Ranking minibinder mutants against a CheW domain

The target was a CheW domain-containing protein from Myxococcia.

Target sequence: MAELRNVIVFSIARSAGGGAARYALELRWVREVVSLGFITNVPTAPTAVSGVCNLHGTILPVLDVSGLLGEECGPPARQGDGALVIELEGLVVALRVDQVDHVASLHETGGAVIDGAGRTLTLLDPAKLIRRATELVIAAGAGEAPPS

Starting binder: SRIKRMKIEMMQVYRRQIKSSIRRLRELQAKGRRSREEREELGRLIKKLMVDKVLKDDLGLAVEALN

The predicted pose of the binder on its target:
Amino acid sequence: MAELRNVIVFSIARSAGGGAARYALELRWVREVVSLGFITNVPTAPTAVSGVCNLHGTILPVLDVSGLLGEECGPPARQGDGALVIELEGLVVALRVDQVDHVASLHETGGAVIDGAGRTLTLLDPAKLIRRATELVIAAGAGEAPPS
Amino acid sequence: SRIKRMKIEMMQVYRRQIKSSIRRLRELQAKGRRSREEREELGRLIKKLMVDKVLKDDLGLAVEALN
Repeated sequence: MAELRNVIVFSIARSAGGGAARYALELRWVREVVSLGFITNVPTAPTAVSGVCNLHGTILPVLDVSGLLGEECGPPARQGDGALVIELEGLVVALRVDQVDHVASLHETGGAVIDGAGRTLTLLDPAKLIRRATELVIAAGAGEAPPS
Repeated sequence: SRIKRMKIEMMQVYRRQIKSSIRRLRELQAKGRRSREEREELGRLIKKLMVDKVLKDDLGLAVEALN
């Protein structure tokens, strides 16, 4: 029997085609929802790990969810952007979002949740997002040779 | 210039740290089972790798701006 999942629903503007993509993430992974302070970004690098921020004295990587899902990365994160701070097994990262919509208890089916209107939303798996981000950074870092 | 040379040296440190982190991360990922301490190390390495990559690339932009 499908279980209700307590999720946060958020949206990210699509790079192509306009509109916004909506996603869900279980609240149990979310430490806080913040407005990002100062961010160090590398906007010329088309990697889904292109920024860092300081949150409560700790430096966190800032991730681009669209890029991690295989879509075109959005604009670089900026001060004032919303972010979900998530934690998985001691690793803390920030997911930049365009808007936090609401919290809800939704039924999960096959890696998605069903909203009140019967529409499916992708239920993001933070372990898969982090694994993908790690793969991208490893690939970028392994290809560089140090200068002599 | 002295400042440009220092930034290049810092980039080299990050590059070595990134390579070291990747090597250790691959060793940990290849294990079938990991201790609690190794799982914690894996998390720290992943974060360090992500942060170091961004900071190194930021230095690279700063070096290019000094050309």

Every structure and binding verdict here came from prediction, not measurement.

1. K19I replaced a lysine on the binder's first helix that had no consistent contact with the target. The mutant's predicted affinity was far lower than that of the starting design, which remained the current lead. It could not be placed on the target with confidence. Isoleucine removes a charge and puts a branched side chain where a flexible one had been, but the starting contacts did not explain so large a loss.

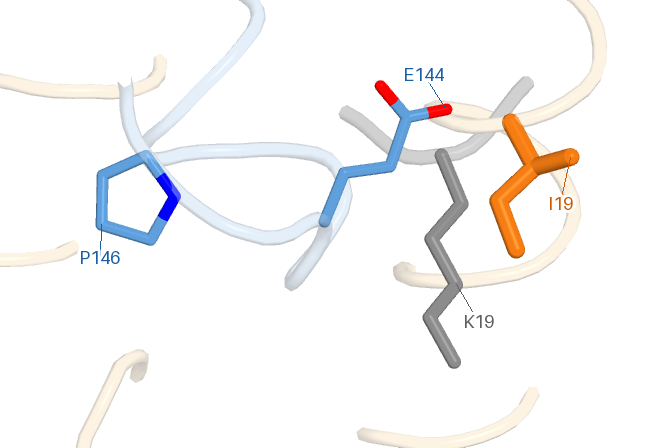
K19I near target Glu144 and Pro146, with the old side chain in gray, the new one in orange and target residues in blue. In every panel, a dashed line is a polar contact in that particular model; only those that persist from model to model count as bonds in the text.

2. K53R changed a lysine on the binder's second helix that lay against Val137 and Ala140 of a target helix. What the mutation did to predicted binding was weaken it severely, and no reliable binding arrangement emerged. Since arginine keeps the positive charge, shape may have been the problem: its broad, flat tip could be harder to fit against that helix than lysine's slim chain.

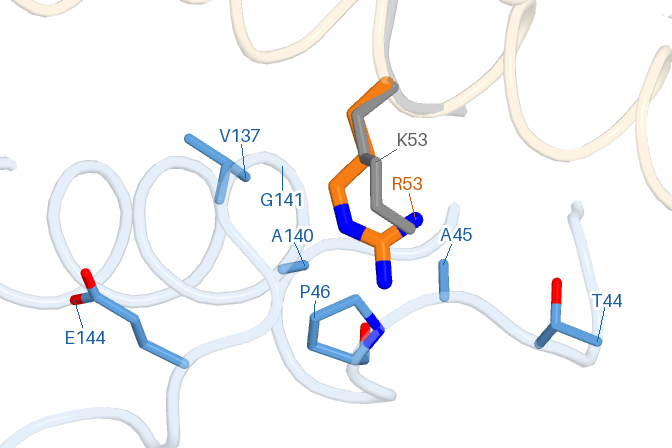
K53R, with target residues including Val137, Ala140, Gly141 and Glu144.

3. V54Y put tyrosine in place of a second-helix valine that nestled against target Val49, Ser50, Gly51 and Val52. With it introduced, the computed verdict for binding was a large impairment. The binder's position became uncertain. Valine suited a close approach to this stretch, where a target loop runs into a strand, and there was probably too little room for an aromatic ring.

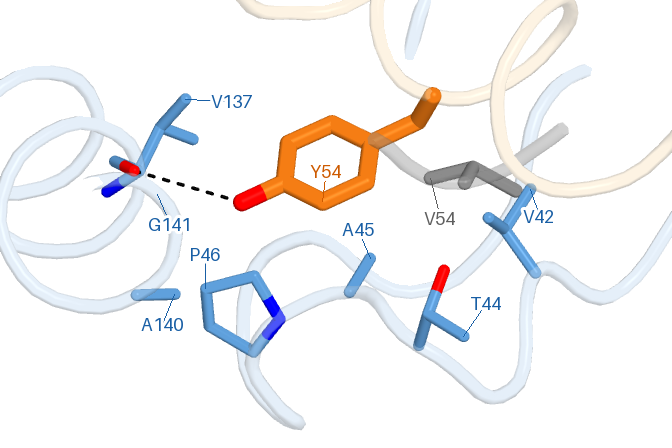
V54Y, with target residues including Val42, Thr44, Ala45, Pro46 and Val137.

4. V51E swapped glutamate for another second-helix valine, which touched Val52 and Ile59 on the target's strands. This mutant's affinity appeared far lower in the prediction than the current lead's, and the model offered no trustworthy complex. A likely reason is the cost of pulling a charged group out of water and pressing it against hydrophobic side chains that cannot compensate.

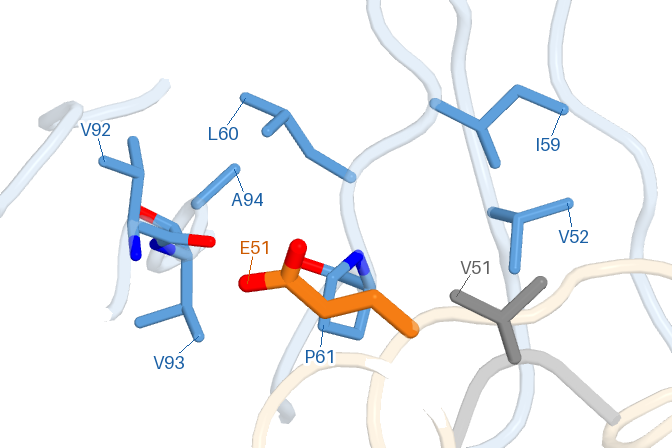
V51E overlaid on the starting design's pose, with target residues including Val52, Ile59, Pro61 and Val92.

5. I18T altered a first-helix isoleucine that only grazed target Gly141. Its effect on modelled binding was to weaken it sharply, leaving no dependable placement on the target. Such a faint contact hardly accounted for the result. Isoleucine may have helped hold the binder's own helices together, a job that the smaller, more polar threonine would do less well.

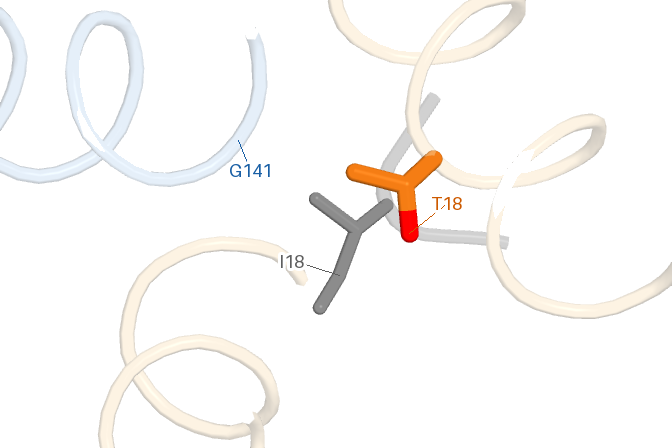
I18T beside target Gly141.

6. K47Q changed a second-helix lysine that hydrogen-bonded to the backbone of target Ile59 and leaned on target Leu91. The predicted verdict was a large improvement in binding, and this mutant became the current lead. Gln47 hydrogen-bonded to the backbones of target Ile59 and Val92, and sat against Pro61 and Val92. Nearby, binder Arg44 gained a backbone-to-backbone hydrogen bond with target Gly90. Binder Leu61 also reached target Pro43, while binder Ile22 lost touch with target Gly141. Lysine's side chain can only donate hydrogen bonds, whereas glutamine's amide can both donate and accept, which probably helped it bridge the target's strands.

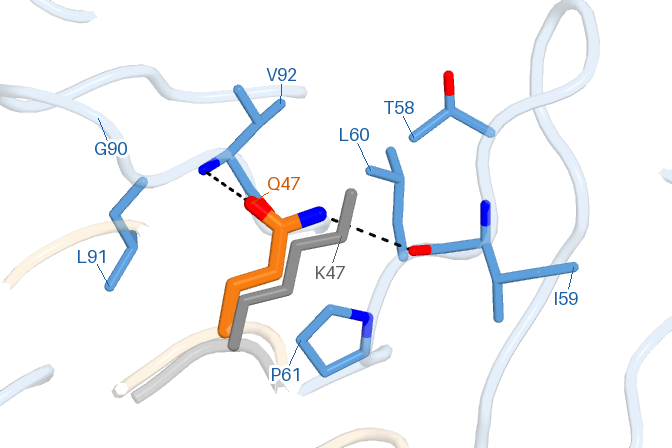
K47Q, with target residues including Ile59, Pro61, Gly90, Leu91 and Val92.

7. L25I, made with K47Q in place, exchanged a first-helix leucine resting on target Ile138 for its isomer. Predicted affinity was higher than the current lead's, so the mutation was carried forward. Ile25 merely brushed target Thr134. Elsewhere, binder Val54 traded target Ser50 for Val42, and binder Met50 and Leu61 lost their contacts with target Val49 and Val42, respectively. These shifts did not clearly explain the gain, though the different branching may have adjusted how the helices sat.

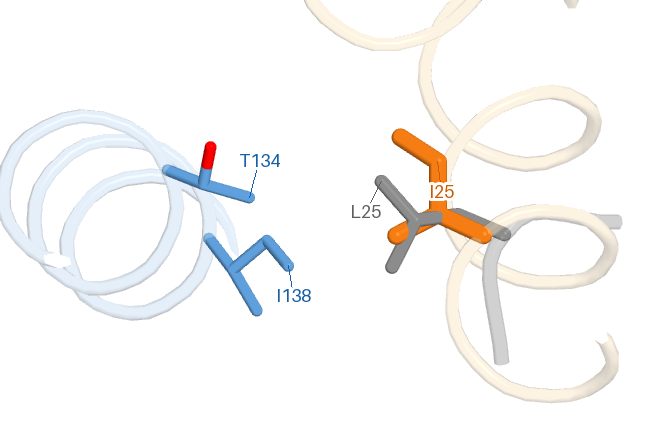
L25I beside target Thr134 and Ile138.

8. E40A trimmed a second-helix glutamate that lay against target Glu89. What it did to computed binding was leave it about as it was, and the current lead stayed L25I+K47Q. Ala40 made only glancing contact with target Glu89 and Gly90. Removing a negative charge next to another might be expected to help, but water may already have screened the pair at this edge of the interface.

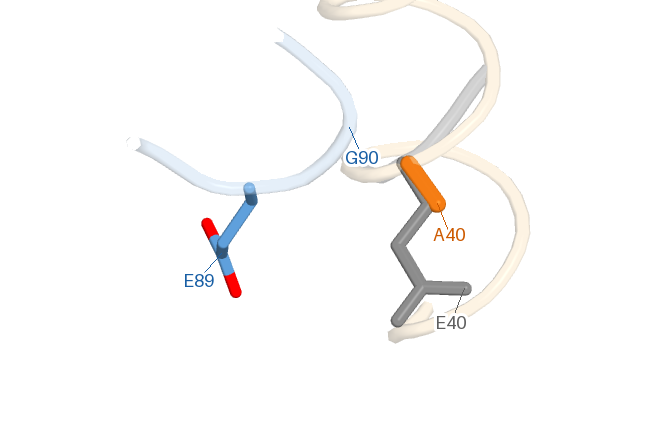
E40A beside target Glu89 and Gly90.

9. L49H replaced a second-helix leucine that pressed against target Val137. With histidine introduced, the predicted verdict for binding was severe impairment. His49 still touched target Val137 and reached Ile138 too, and other contacts appeared nearby. However, binder Arg44 lost its backbone hydrogen bond to target Gly90, and binder Ile46 and Arg15 parted from target Ile130 and Pro147, respectively. A polar ring probably suited this hydrophobic patch poorly and shifted the binder. Touching more residues need not mean fitting them better.

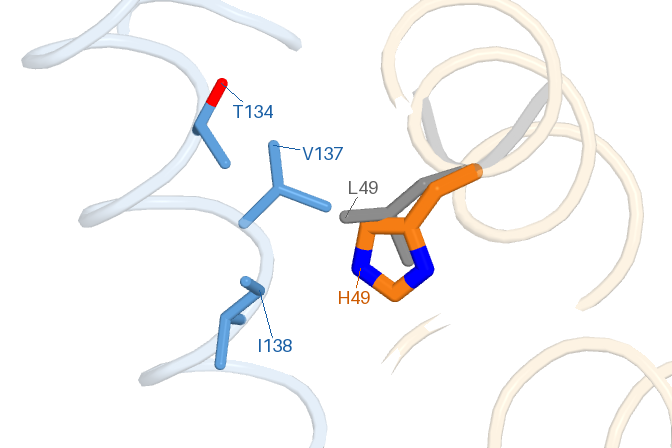
L49H with target Thr134, Val137 and Ile138.

10. V51T returned to binder Val51, which in the current lead contacted target Val52, Ile59 and Pro61. The mutant's modelled affinity was far lower, and its position on the target could not be settled. Threonine is nearly the same shape as valine, with a hydroxyl replacing a methyl group. Together with V51E, this suggested that the site needed a nonpolar side chain, and that even an uncharged polar group was costly to bury.

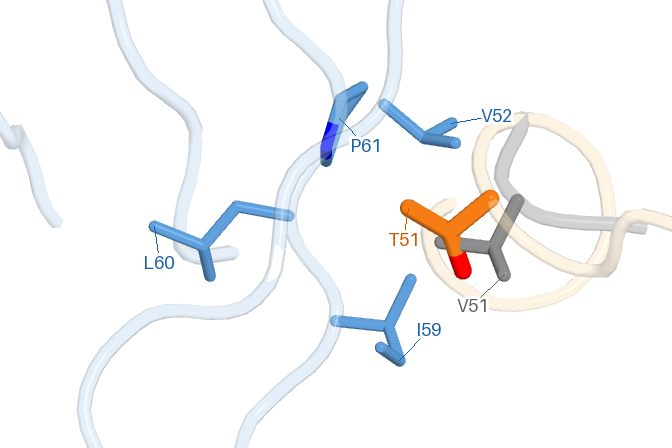
V51T with target Val52, Ile59, Leu60 and Pro61.

11. R36M changed an arginine near the start of the binder's second helix, where it made marginal contact with target Glu89. The mutation left predicted binding essentially unchanged and was not kept. Met36 had no persistent partner on the target. Whatever attraction the arginine had for the glutamate apparently contributed little.

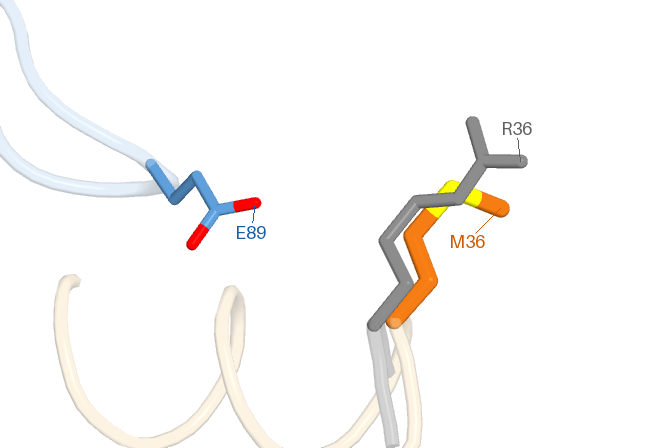
R36M near target Glu89.

12. Q47K put lysine back in place of binder Gln47, which hydrogen-bonded to the backbones of target Ile59 and Val92 and lay against Pro61 and Val92. The computed verdict was impaired binding, so glutamine stayed. Lys47 kept the bond to target Ile59 and touched Leu91, but gave up Val92. Binder Arg44 lost its hydrogen bond and packing with target Gly90, and binder Arg39 lost its packing with target Glu89. The reversal supported the idea of an amide bridging the strands, this time with L25I present.

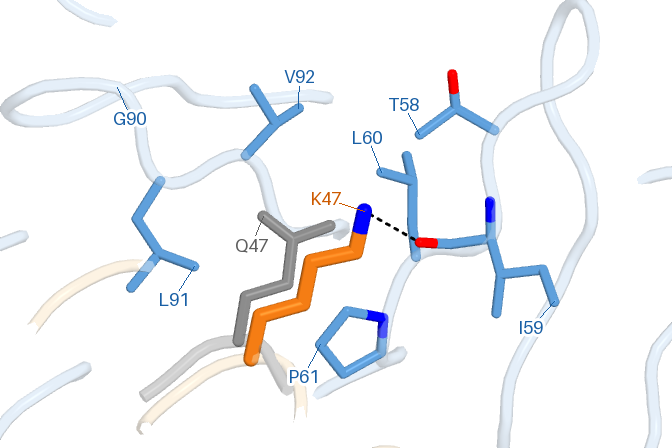
Q47K, with target residues including Ile59, Pro61, Gly90, Leu91 and Val92.

13. K7L replaced a lysine early in the binder's first helix that had no regular contact with the target. Predicted affinity seemed much the same as that of the current lead, which was retained. Leu7 found no lasting contact either, so the position probably lay too far from the target for its chemistry to matter much.

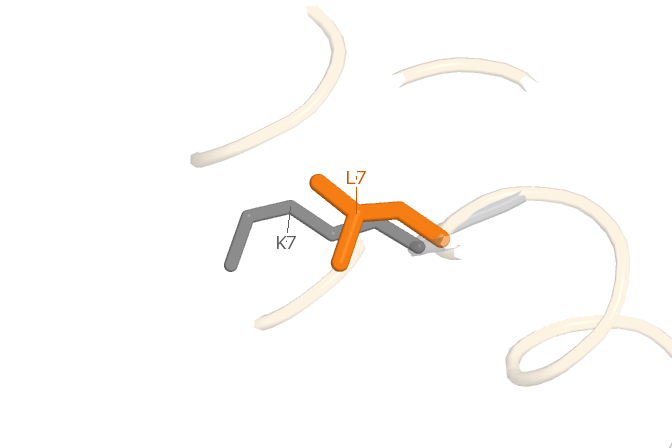
K7L, with no target residue close enough to be drawn.

14. R36E reversed the charge of binder Arg36, the residue that just skimmed target Glu89. What this did to modelled binding was very little, and the current lead stood. Glu36 made no stable target contact, and binder Arg15 lost its packing against target Pro147. With positive, neutral and negative side chains all faring alike, position 36 appeared to lie outside the working interface.

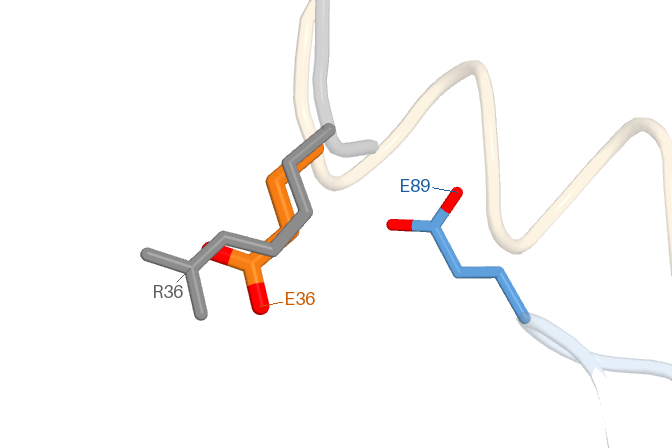
R36E near target Glu89.

15. R15W placed tryptophan at a first-helix position where arginine rested on target Pro147. With it introduced, the predicted verdict for binding was improvement, and R15W+L25I+K47Q became the current lead. Trp15 lay along target Glu144, Ala145, Pro146 and Pro147, with hydrogen bonding to the backbone at Glu144 and Ala145. Binder Gln12 and Lys19 gained hydrogen bonds to the backbones of target Pro147 and Gly141, respectively, and binder Ile8 reached target Ser148. Binder Val54, meanwhile, lost contact with target Val42 and Val49. Aromatic rings pair well with proline, so tryptophan probably gave the target's C-terminal tail a broad surface to settle on.

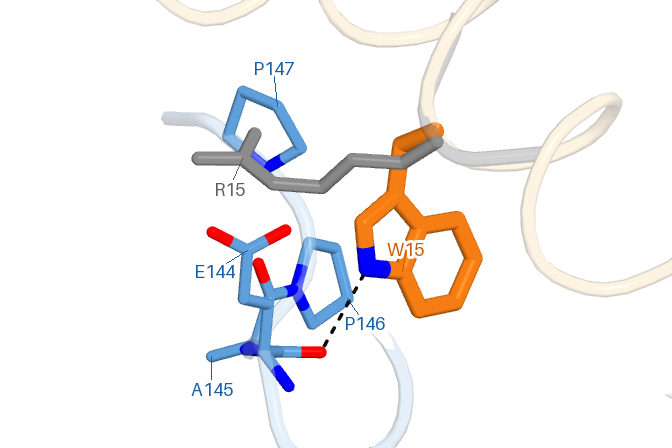
R15W with target Glu144, Ala145, Pro146 and Pro147.

16. I8L changed the first-helix isoleucine that now touched target Ser148. The mutant's computed affinity was about level with the current lead's, so isoleucine was retained. Leu8 touched the same serine, although binder Lys19 lost a hydrogen bond to the backbone of target Glu144. Contact with the very tip of the tail seemed insensitive to where the side chain branched.

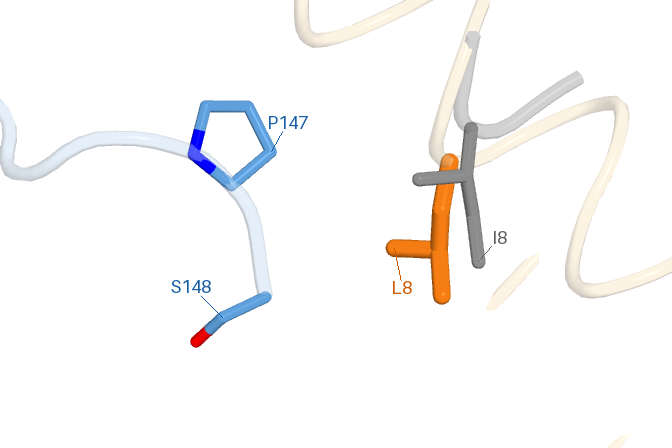
I8L beside target Pro147 and Ser148.

17. Q12K replaced a first-helix glutamine that lay against target Pro147 and hydrogen-bonded to its backbone. The mutation left predicted binding roughly as it was and was not carried forward. Lys12 kept the proline contact without the hydrogen bond, and binder Ile46 lost touch with target Ile130. A bond to an exposed tail may have been worth little because water could readily take its place.

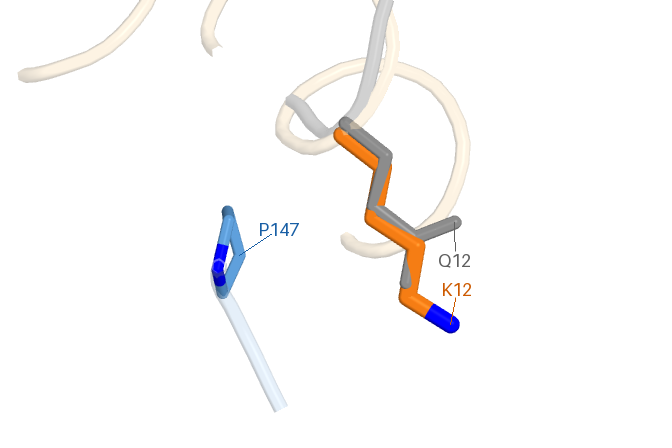
Q12K beside target Pro147.

The best design overall was R15W+L25I+K47Q, which had a confidently modelled interface and ranked far above the start in predicted binding.

Final binder: SRIKRMKIEMMQVYWRQIKSSIRRIRELQAKGRRSREEREELGRLIQKLMVDKVLKDDLGLAVEALN

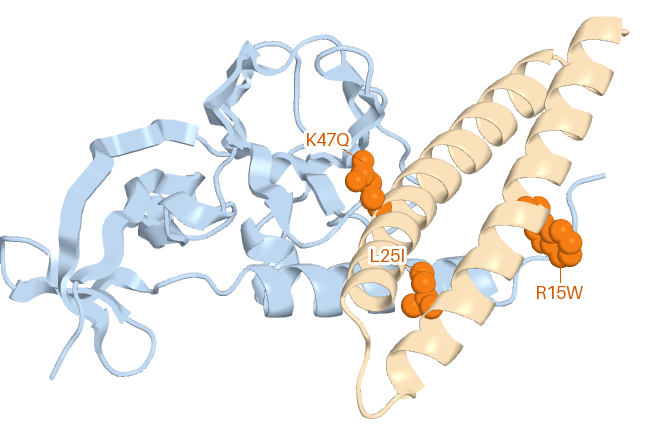
The final complex, with the target in pale blue, the binder in pale orange and the side chains changed by R15W+L25I+K47Q as orange spheres.

The predictions favored a hydrophobic face on the binder's second helix, made of Ile46, Leu49, Met50, Val51 and Val54. Position 49 did best with leucine against target Val137, position 51 with nonpolar valine against target Val52, Ile59 and Pro61, and position 54 with compact valine beside target Ser50 to Val52. Alongside this face, glutamine was preferred to lysine at position 47, probably because its amide could engage the target's strand backbone.

On the binder's first helix, the predictions favored tryptophan at 15 against the target's proline-bearing tail and, for less clear reasons, isoleucine at 18 and 25. They also favored keeping binder Lys19 and, on the second helix, Lys53. In the final model, the former hydrogen-bonded to the backbone of target Gly141, Ala142 and Glu144, while the latter lay along the target helix and formed a salt bridge with target Glu144.

Binder positions 7, 8, 12, 36 and 40 tolerated the mutations tried. The changes to avoid, by these predictions, were polar side chains at 18, 49 or 51, a bulky ring at 54, isoleucine at 19, and even the seemingly conservative arginine at 53.